Q: What surface of the target does the binder cover?

A: The target is a MarR family DNA-binding transcriptional regulator from Barrientosiimonas. The binder, a helical miniprotein of 89 residues, covers the target's first helix and a second patch where a loop meets neighbouring helices. The structures and effects on binding here are presumably fair estimates from a prediction model, but none is measured.

Q: The target sequence is: MGSTLAYDLHTLVRRLDREADRLLVPLGLSYRRYLTLLLVGELDGGTQRQVAETVDTSEAAMSRMLGALAGEGLVTIAPDAGNGHRKLVRLTADGRDLVDRASATLGDQLDDLVRSLGLDPDRLAAEVRTVREGLGA

The starting binder is: MSLMEELLDLILDFFKGDPGAERAERVAERYERDPNEDDLRELERLVDRKLERIDREGGDISDETLDKYFQAKDALSGLRFFFKFFFAA

Predicted structure:
Amino acid sequence: MGSTLAYDLHTLVRRLDREADRLLVPLGLSYRRYLTLLLVGELDGGTQRQVAETVDTSEAAMSRMLGALAGEGLVTIAPDAGNGHRKLVRLTADGRDLVDRASATLGDQLDDLVRSLGLDPDRLAAEVRTVREGLGA
Amino acid sequence: MSLMEELLDLILDFFKGDPGAERAERVAERYERDPNEDDLRELERLVDRKLERIDREGGDISDETLDKYFQAKDALSGLRFFFKFFFAA
């Protein structure tokens, strides 16, 4: 039997993801779509394949999701001039606005919870970051 | 129900009613008894191949199917996370 730390971290993340989904309902956004928009903004002109590979999903599924987001005016999808099969994806101004509003909605809710339990969120974050960096990320 | 069983059930939900359901169930049962890299990779492959087949055959992936696909991929990510820390030797 290994350490319970990995189990506790995984279950915590799963609960946080479900809470984020609930908090984003008023914006008409799931947490997965929020994370996708966030990644698209970080890549800024990345390909659909790059987005799909980064989150370990099929290119077909990501193409469908990005197509829906484009139909909502949140991203643009354009052919890559150097490769006719590749599609480049960027956030629109509305997409950036939605990401910003979603981020504000999610806010520091975890930090507030941690403080309400008598713990220090900055120290916890530093320890988690140290572990993450130790895995060779 | 254990977290592993919950994650495997989420994966199998993607195959409900699909011709590949029996194979997915056999691999999931084998993984639950003896977690190993080959079975985990097979589960990952089966999920992706089902979606690719649907896309190729119809070109229309319903929102329900897409949601279940992402649910299965999240569950697979969880299984791979636990495999790395508890079962890889």

What does Leu3Glu do in the binder's first helix?

A: Predicted affinity rises. Leucine lies against the target's Tyr7 and His10. Glutamate keeps Tyr7, reaches Thr11 and forms a salt bridge with Arg14, a charge pairing that probably explains the gain. This becomes the running best.

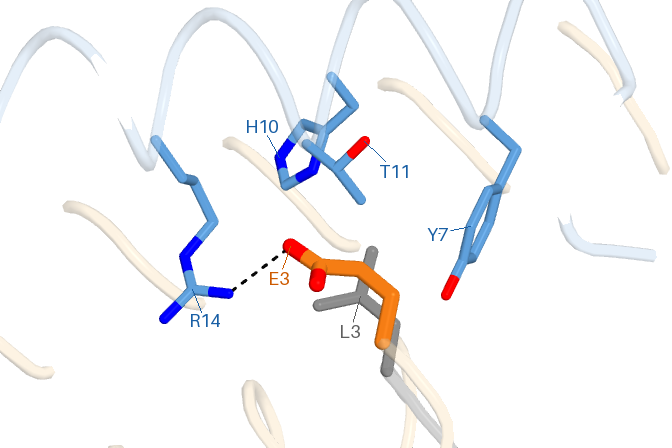
Leu3Glu near target Tyr7, His10, Thr11 and Arg14, with the old side chain gray, the new one orange and target residues blue. Here and below, any dashes link polar atoms that lie close in one sampled model; the discussion ignores those that don't recur across predictions.

Q: And Glu52Asp, in the third helix?

A: It ranks about the same and is not kept. Glutamate has no consistent target contact and aspartate only grazes the target's Ser58, so little seems to depend on this side chain.

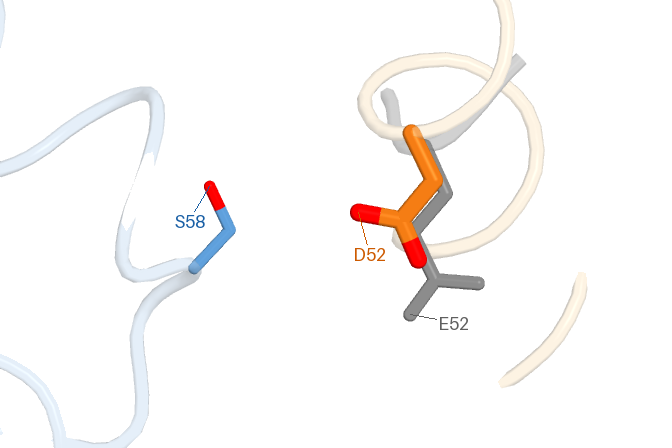
Glu52Asp beside target Ser58.

Q: What about Glu3Asp?

A: It scores below the running best. Aspartate hydrogen-bonds to the target's Tyr7 and touches Thr11, but the Arg14 salt bridge is gone. With the same charge and one carbon fewer, it apparently lacks the reach.

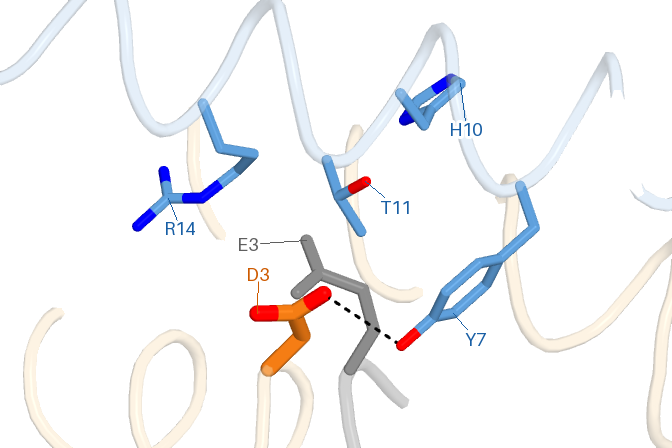
Glu3Asp with target Tyr7, His10, Thr11 and Arg14.

Q: How does Glu3Trp fare?

A: Predicted affinity falls. Tryptophan rests against the target's Tyr7 and His10 but cannot pair with Arg14 as glutamate does. The binder's Leu7, Phe81 and Phe85 also lose contacts, though Phe82 gains one, suggesting that the bulky ring disturbs the fit.

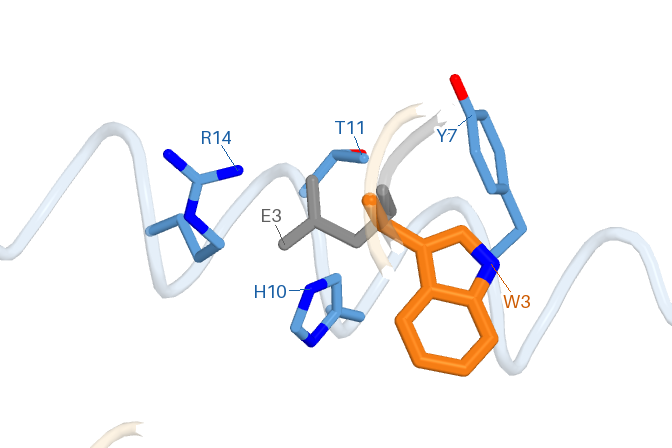
Glu3Trp with target Tyr7, His10, Thr11 and Arg14.

Q: What does Tyr69Phe do in the fourth helix?

A: It ranks far worse. Tyrosine touches the target's Thr57, Ser58 and Ala61 and hydrogen-bonds to the Ser58 backbone. Phenylalanine, lacking the hydroxyl, keeps only Ala61. The binder's Lys73 loses its bond to the target's Asp56 backbone too, so the hydroxyl plausibly anchors the binder on this loop.

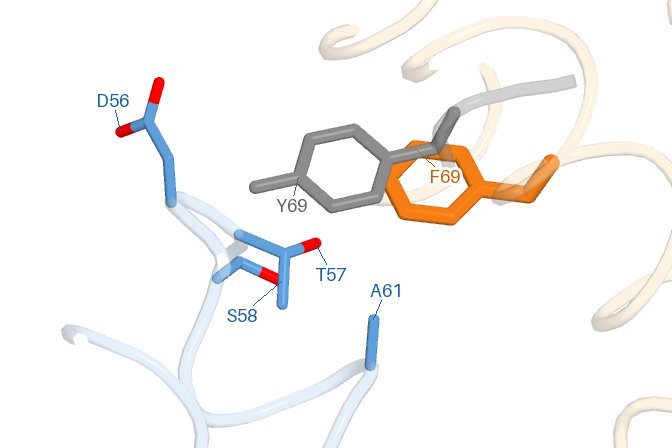
Tyr69Phe with target Asp56, Thr57, Ser58 and Ala61.

Q: And Phe82Leu, further along that helix?

A: It is superior by the score and joins Leu3Glu in the running best. Phenylalanine contacts the target's Tyr7 and His10, leucine only His10. The smaller side chain may fit more comfortably, but the contacts alone do not explain the gain.

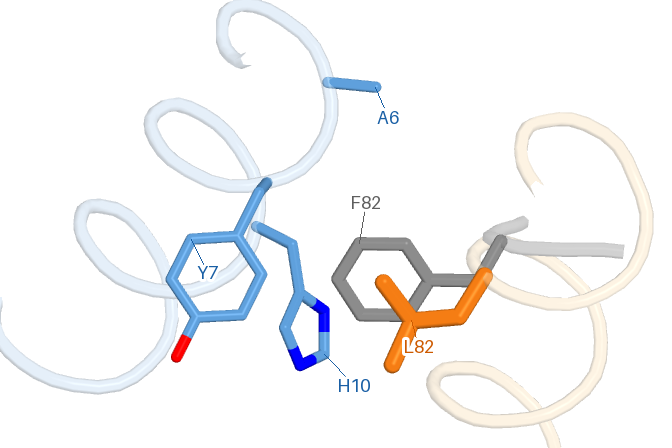
Phe82Leu with target Ala6, Tyr7 and His10.

Q: What does Tyr69Phe do on this updated design?

A: Predicted affinity is again far lower. The bond to the target's Ser58 backbone disappears, leaving only the Ala61 contact, and the binder's Asp63 ends up near the target's like-charged Glu72. The repeat strengthens the case for the hydroxyl.

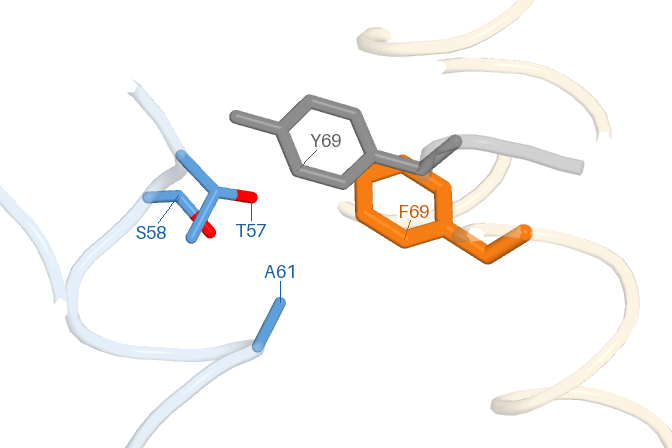
Tyr69Phe with target Thr57, Ser58 and Ala61.

Q: What about Tyr69Thr?

A: It scores far below the running best. The model cannot place this binder reliably, so its contacts are unknown. Threonine has a hydroxyl, but presumably needs tyrosine's length to reach the target's Ser58 and its ring to cover Thr57 and Ala61.

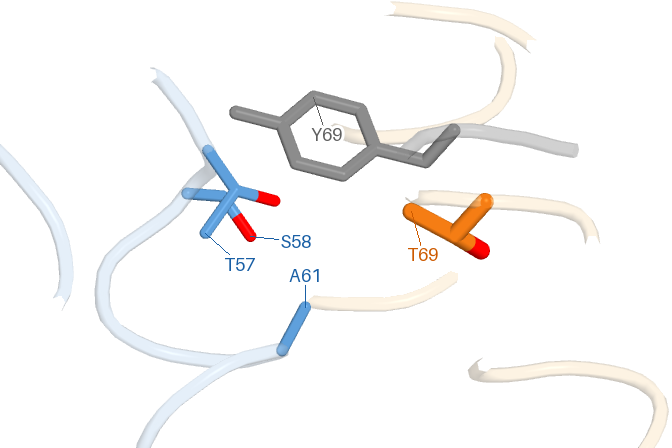
Tyr69Thr with target Thr57, Ser58 and Ala61.

Q: How does the next round go, with Lys73Glu+Phe81Tyr in the fourth helix?

A: The pair ranks far worse. Lys73 only brushes the target's Asp56 and Thr57, whereas glutamate hydrogen-bonds to Thr57. Residue 81 trades the target's Ala6 for Tyr7 while keeping His10. The whole binder shifts, and its Glu3 loses Tyr7 and His10. This round cannot separate the two mutations.

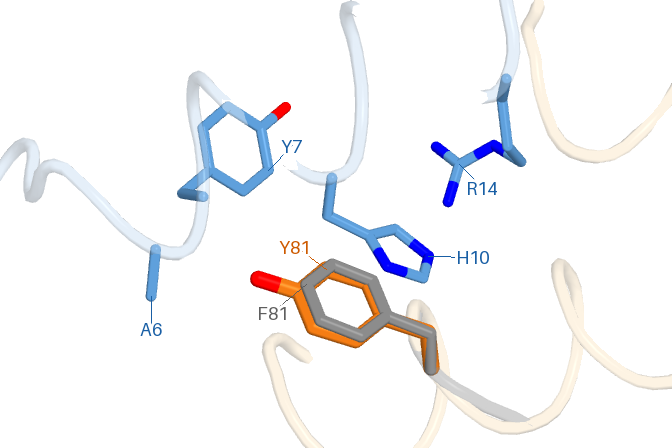
Phe81Tyr, with the old binder laid onto the new pose, near target Ala6, Tyr7, His10 and Arg14.

Q: And Phe81Tyr alone?

A: Predicted affinity falls sharply. Phenylalanine touches the target's Ala6 and His10, but tyrosine keeps only His10, perhaps because its hydroxyl suits the nonpolar spot by Ala6 poorly. This mutation suffices for a large loss, leaving the effect of Lys73Glu unresolved.

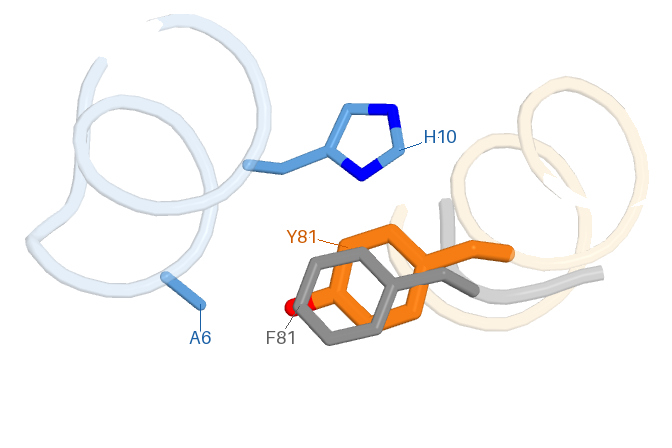
Phe81Tyr with target Ala6 and His10.

Q: What does Leu51Ser do in the third helix?

A: It is far inferior by the score. Leucine sits against the target's Ser58 and Ala61, while serine scarcely reaches Ser58. The binder's Tyr69 also stops nestling against Ser58, so nonpolar bulk at 51 may support that neighbour.

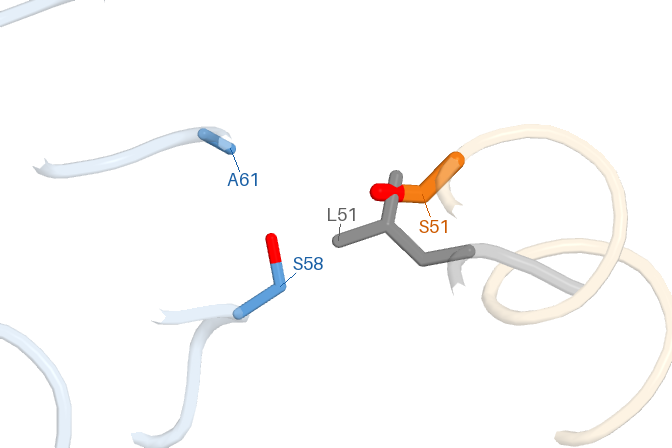
Leu51Ser with target Ser58 and Ala61.

Q: How about Glu3Tyr?

A: It ranks worse. Tyrosine matches glutamate's current contacts with the target's Tyr7, His10, Thr11 and Arg14, including a hydrogen bond to His10, but cannot make the Arg14 salt bridge. A new bridge from the binder's Glu6 to the target's Arg18 does not compensate. Charge with sufficient reach again seems decisive.

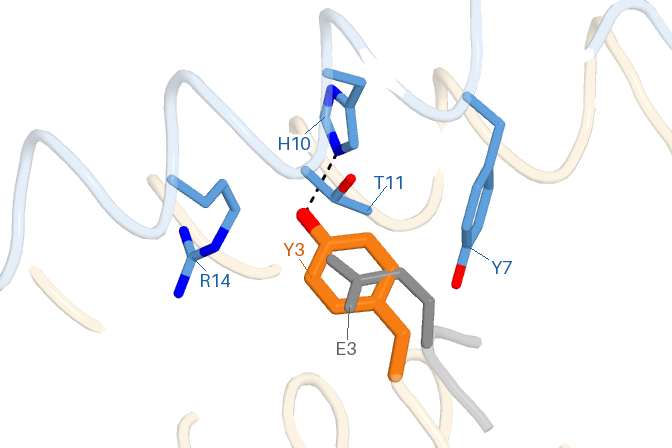
Glu3Tyr with target Tyr7, His10, Thr11 and Arg14.

Q: And Phe70Asn, in the fourth helix?

A: Predicted affinity is far lower. Phenylalanine lies among the target's Arg32, Thr57, Ala61, Met62 and Met65, a largely nonpolar patch that small, polar asparagine probably cannot fill. The mutant's placement is too uncertain to describe new contacts.

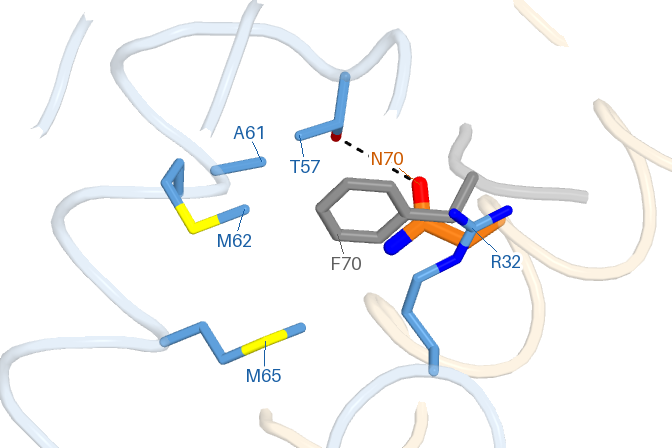
Phe70Asn with target Arg32, Thr57, Ala61, Met62 and Met65.

Q: What does Leu51Ile do?

A: It scores above the running best and is carried forward. Isoleucine keeps leucine's contact with the target's Ser58 but loses Ala61. Its branched shape may sit better within the binder, though the contacts offer no clear reason.

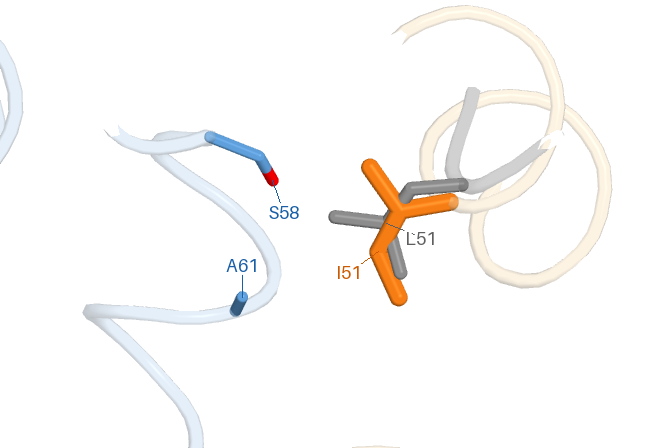
Leu51Ile with target Ser58 and Ala61.

Q: What about Glu44Asn+Phe86Val, in the third and fourth helices?

A: The pair ranks better, and both enter the running best. Glu44 has no lasting target contact, and asparagine just skims the target's Asp56. Phe86 touches the target's Gly2 and Tyr7, while valine settles against Ser3, Ala6 and Tyr7. The binder's Arg80 gains a salt bridge with Asp56, though Ile51 and Tyr69 loosen against Ser58. Less negative charge near Asp56 or a neater fit at 86 could help, but neither mutation is tested alone.

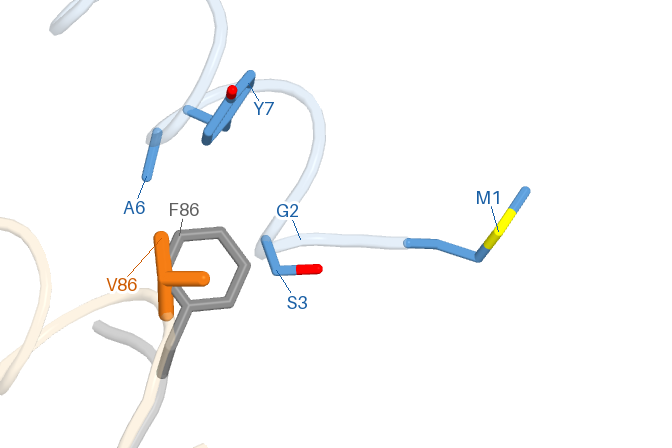
Phe86Val with target Met1, Gly2, Ser3, Ala6 and Tyr7.

Q: And Val86Ala?

A: Predicted affinity is essentially unchanged, so valine stays. Alanine gives up the contacts with the target's Ser3, Ala6 and Tyr7, while its backbone hydrogen-bonds to that of Gly2. The position seems not to need much bulk.

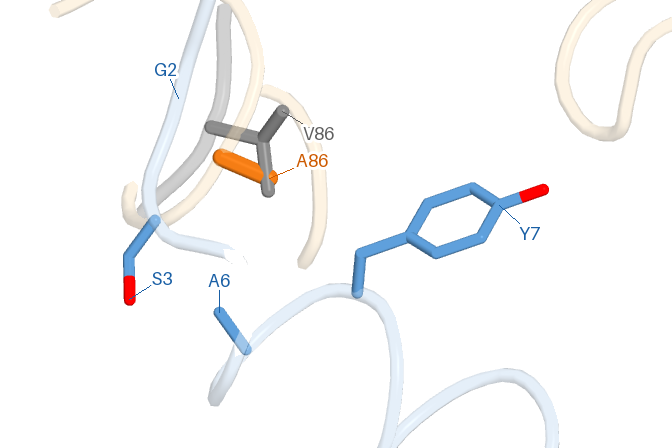
Val86Ala with target Gly2, Ser3, Ala6 and Tyr7.

Q: How does Ile51Leu fare?

A: It ranks worse. Isoleucine now only grazes the target's Ser58 and Ala61. Leucine contacts Ala61 more fully, but the binder's Ile61 stops leaning on the target's Arg64. The preference for isoleucine holds and may be indirect.

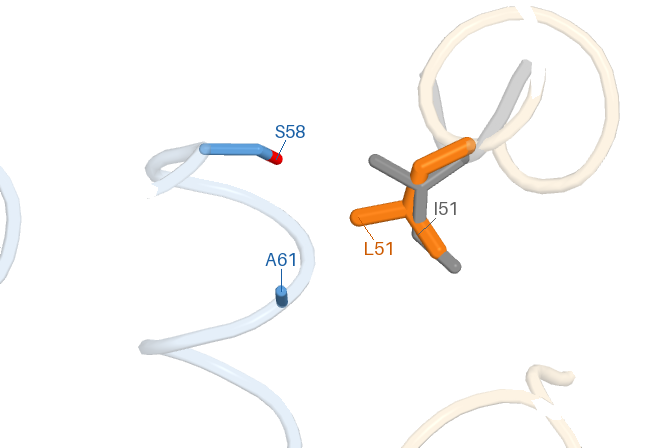
Ile51Leu with target Ser58 and Ala61.

Q: Which design is best overall?

A: The one carrying Leu3Glu+Glu44Asn+Leu51Ile+Phe82Leu+Phe86Val. It ranks far better than the start, and its interface is predicted with confidence.

Its sequence is: MSEMEELLDLILDFFKGDPGAERAERVAERYERDPNEDDLRELNRLVDRKIERIDREGGDISDETLDKYFQAKDALSGLRFLFKFVFAA

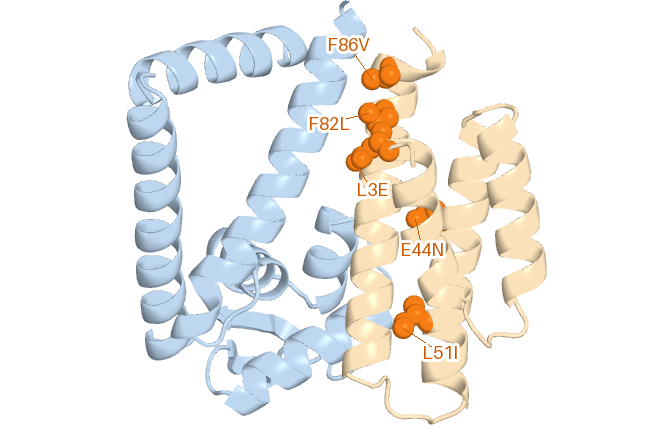
The whole final complex, with the target pale blue, the binder pale orange and side chains that differ from the start as orange spheres.

Q: What does this target want from a binder?

A: At the target's loop and adjoining helices, the predictions favor two aromatic anchors on the binder: Tyr69, whose hydroxyl can reach the Ser58 backbone, and Phe70, covering the patch around Met62 and Met65. Nearby, binder position 51 does best with nonpolar bulk, isoleucine ahead of leucine. Modelled salt bridges surround them, from the binder's Asp60, Asp74 and Arg80 to the target's Arg64, Arg32 and Asp56 respectively, though none is tested directly.

Along the target's first helix, the predictions favor glutamate at binder position 3 to reach Arg14, phenylalanine at 81 against Ala6 and His10, and leucine at 82, with valine or alanine serving equally at 86. They disfavor a shorter or uncharged side chain at 3, an added hydroxyl at 81, loss of the hydroxyl or ring at 69, and small polar residues at 51 or 70.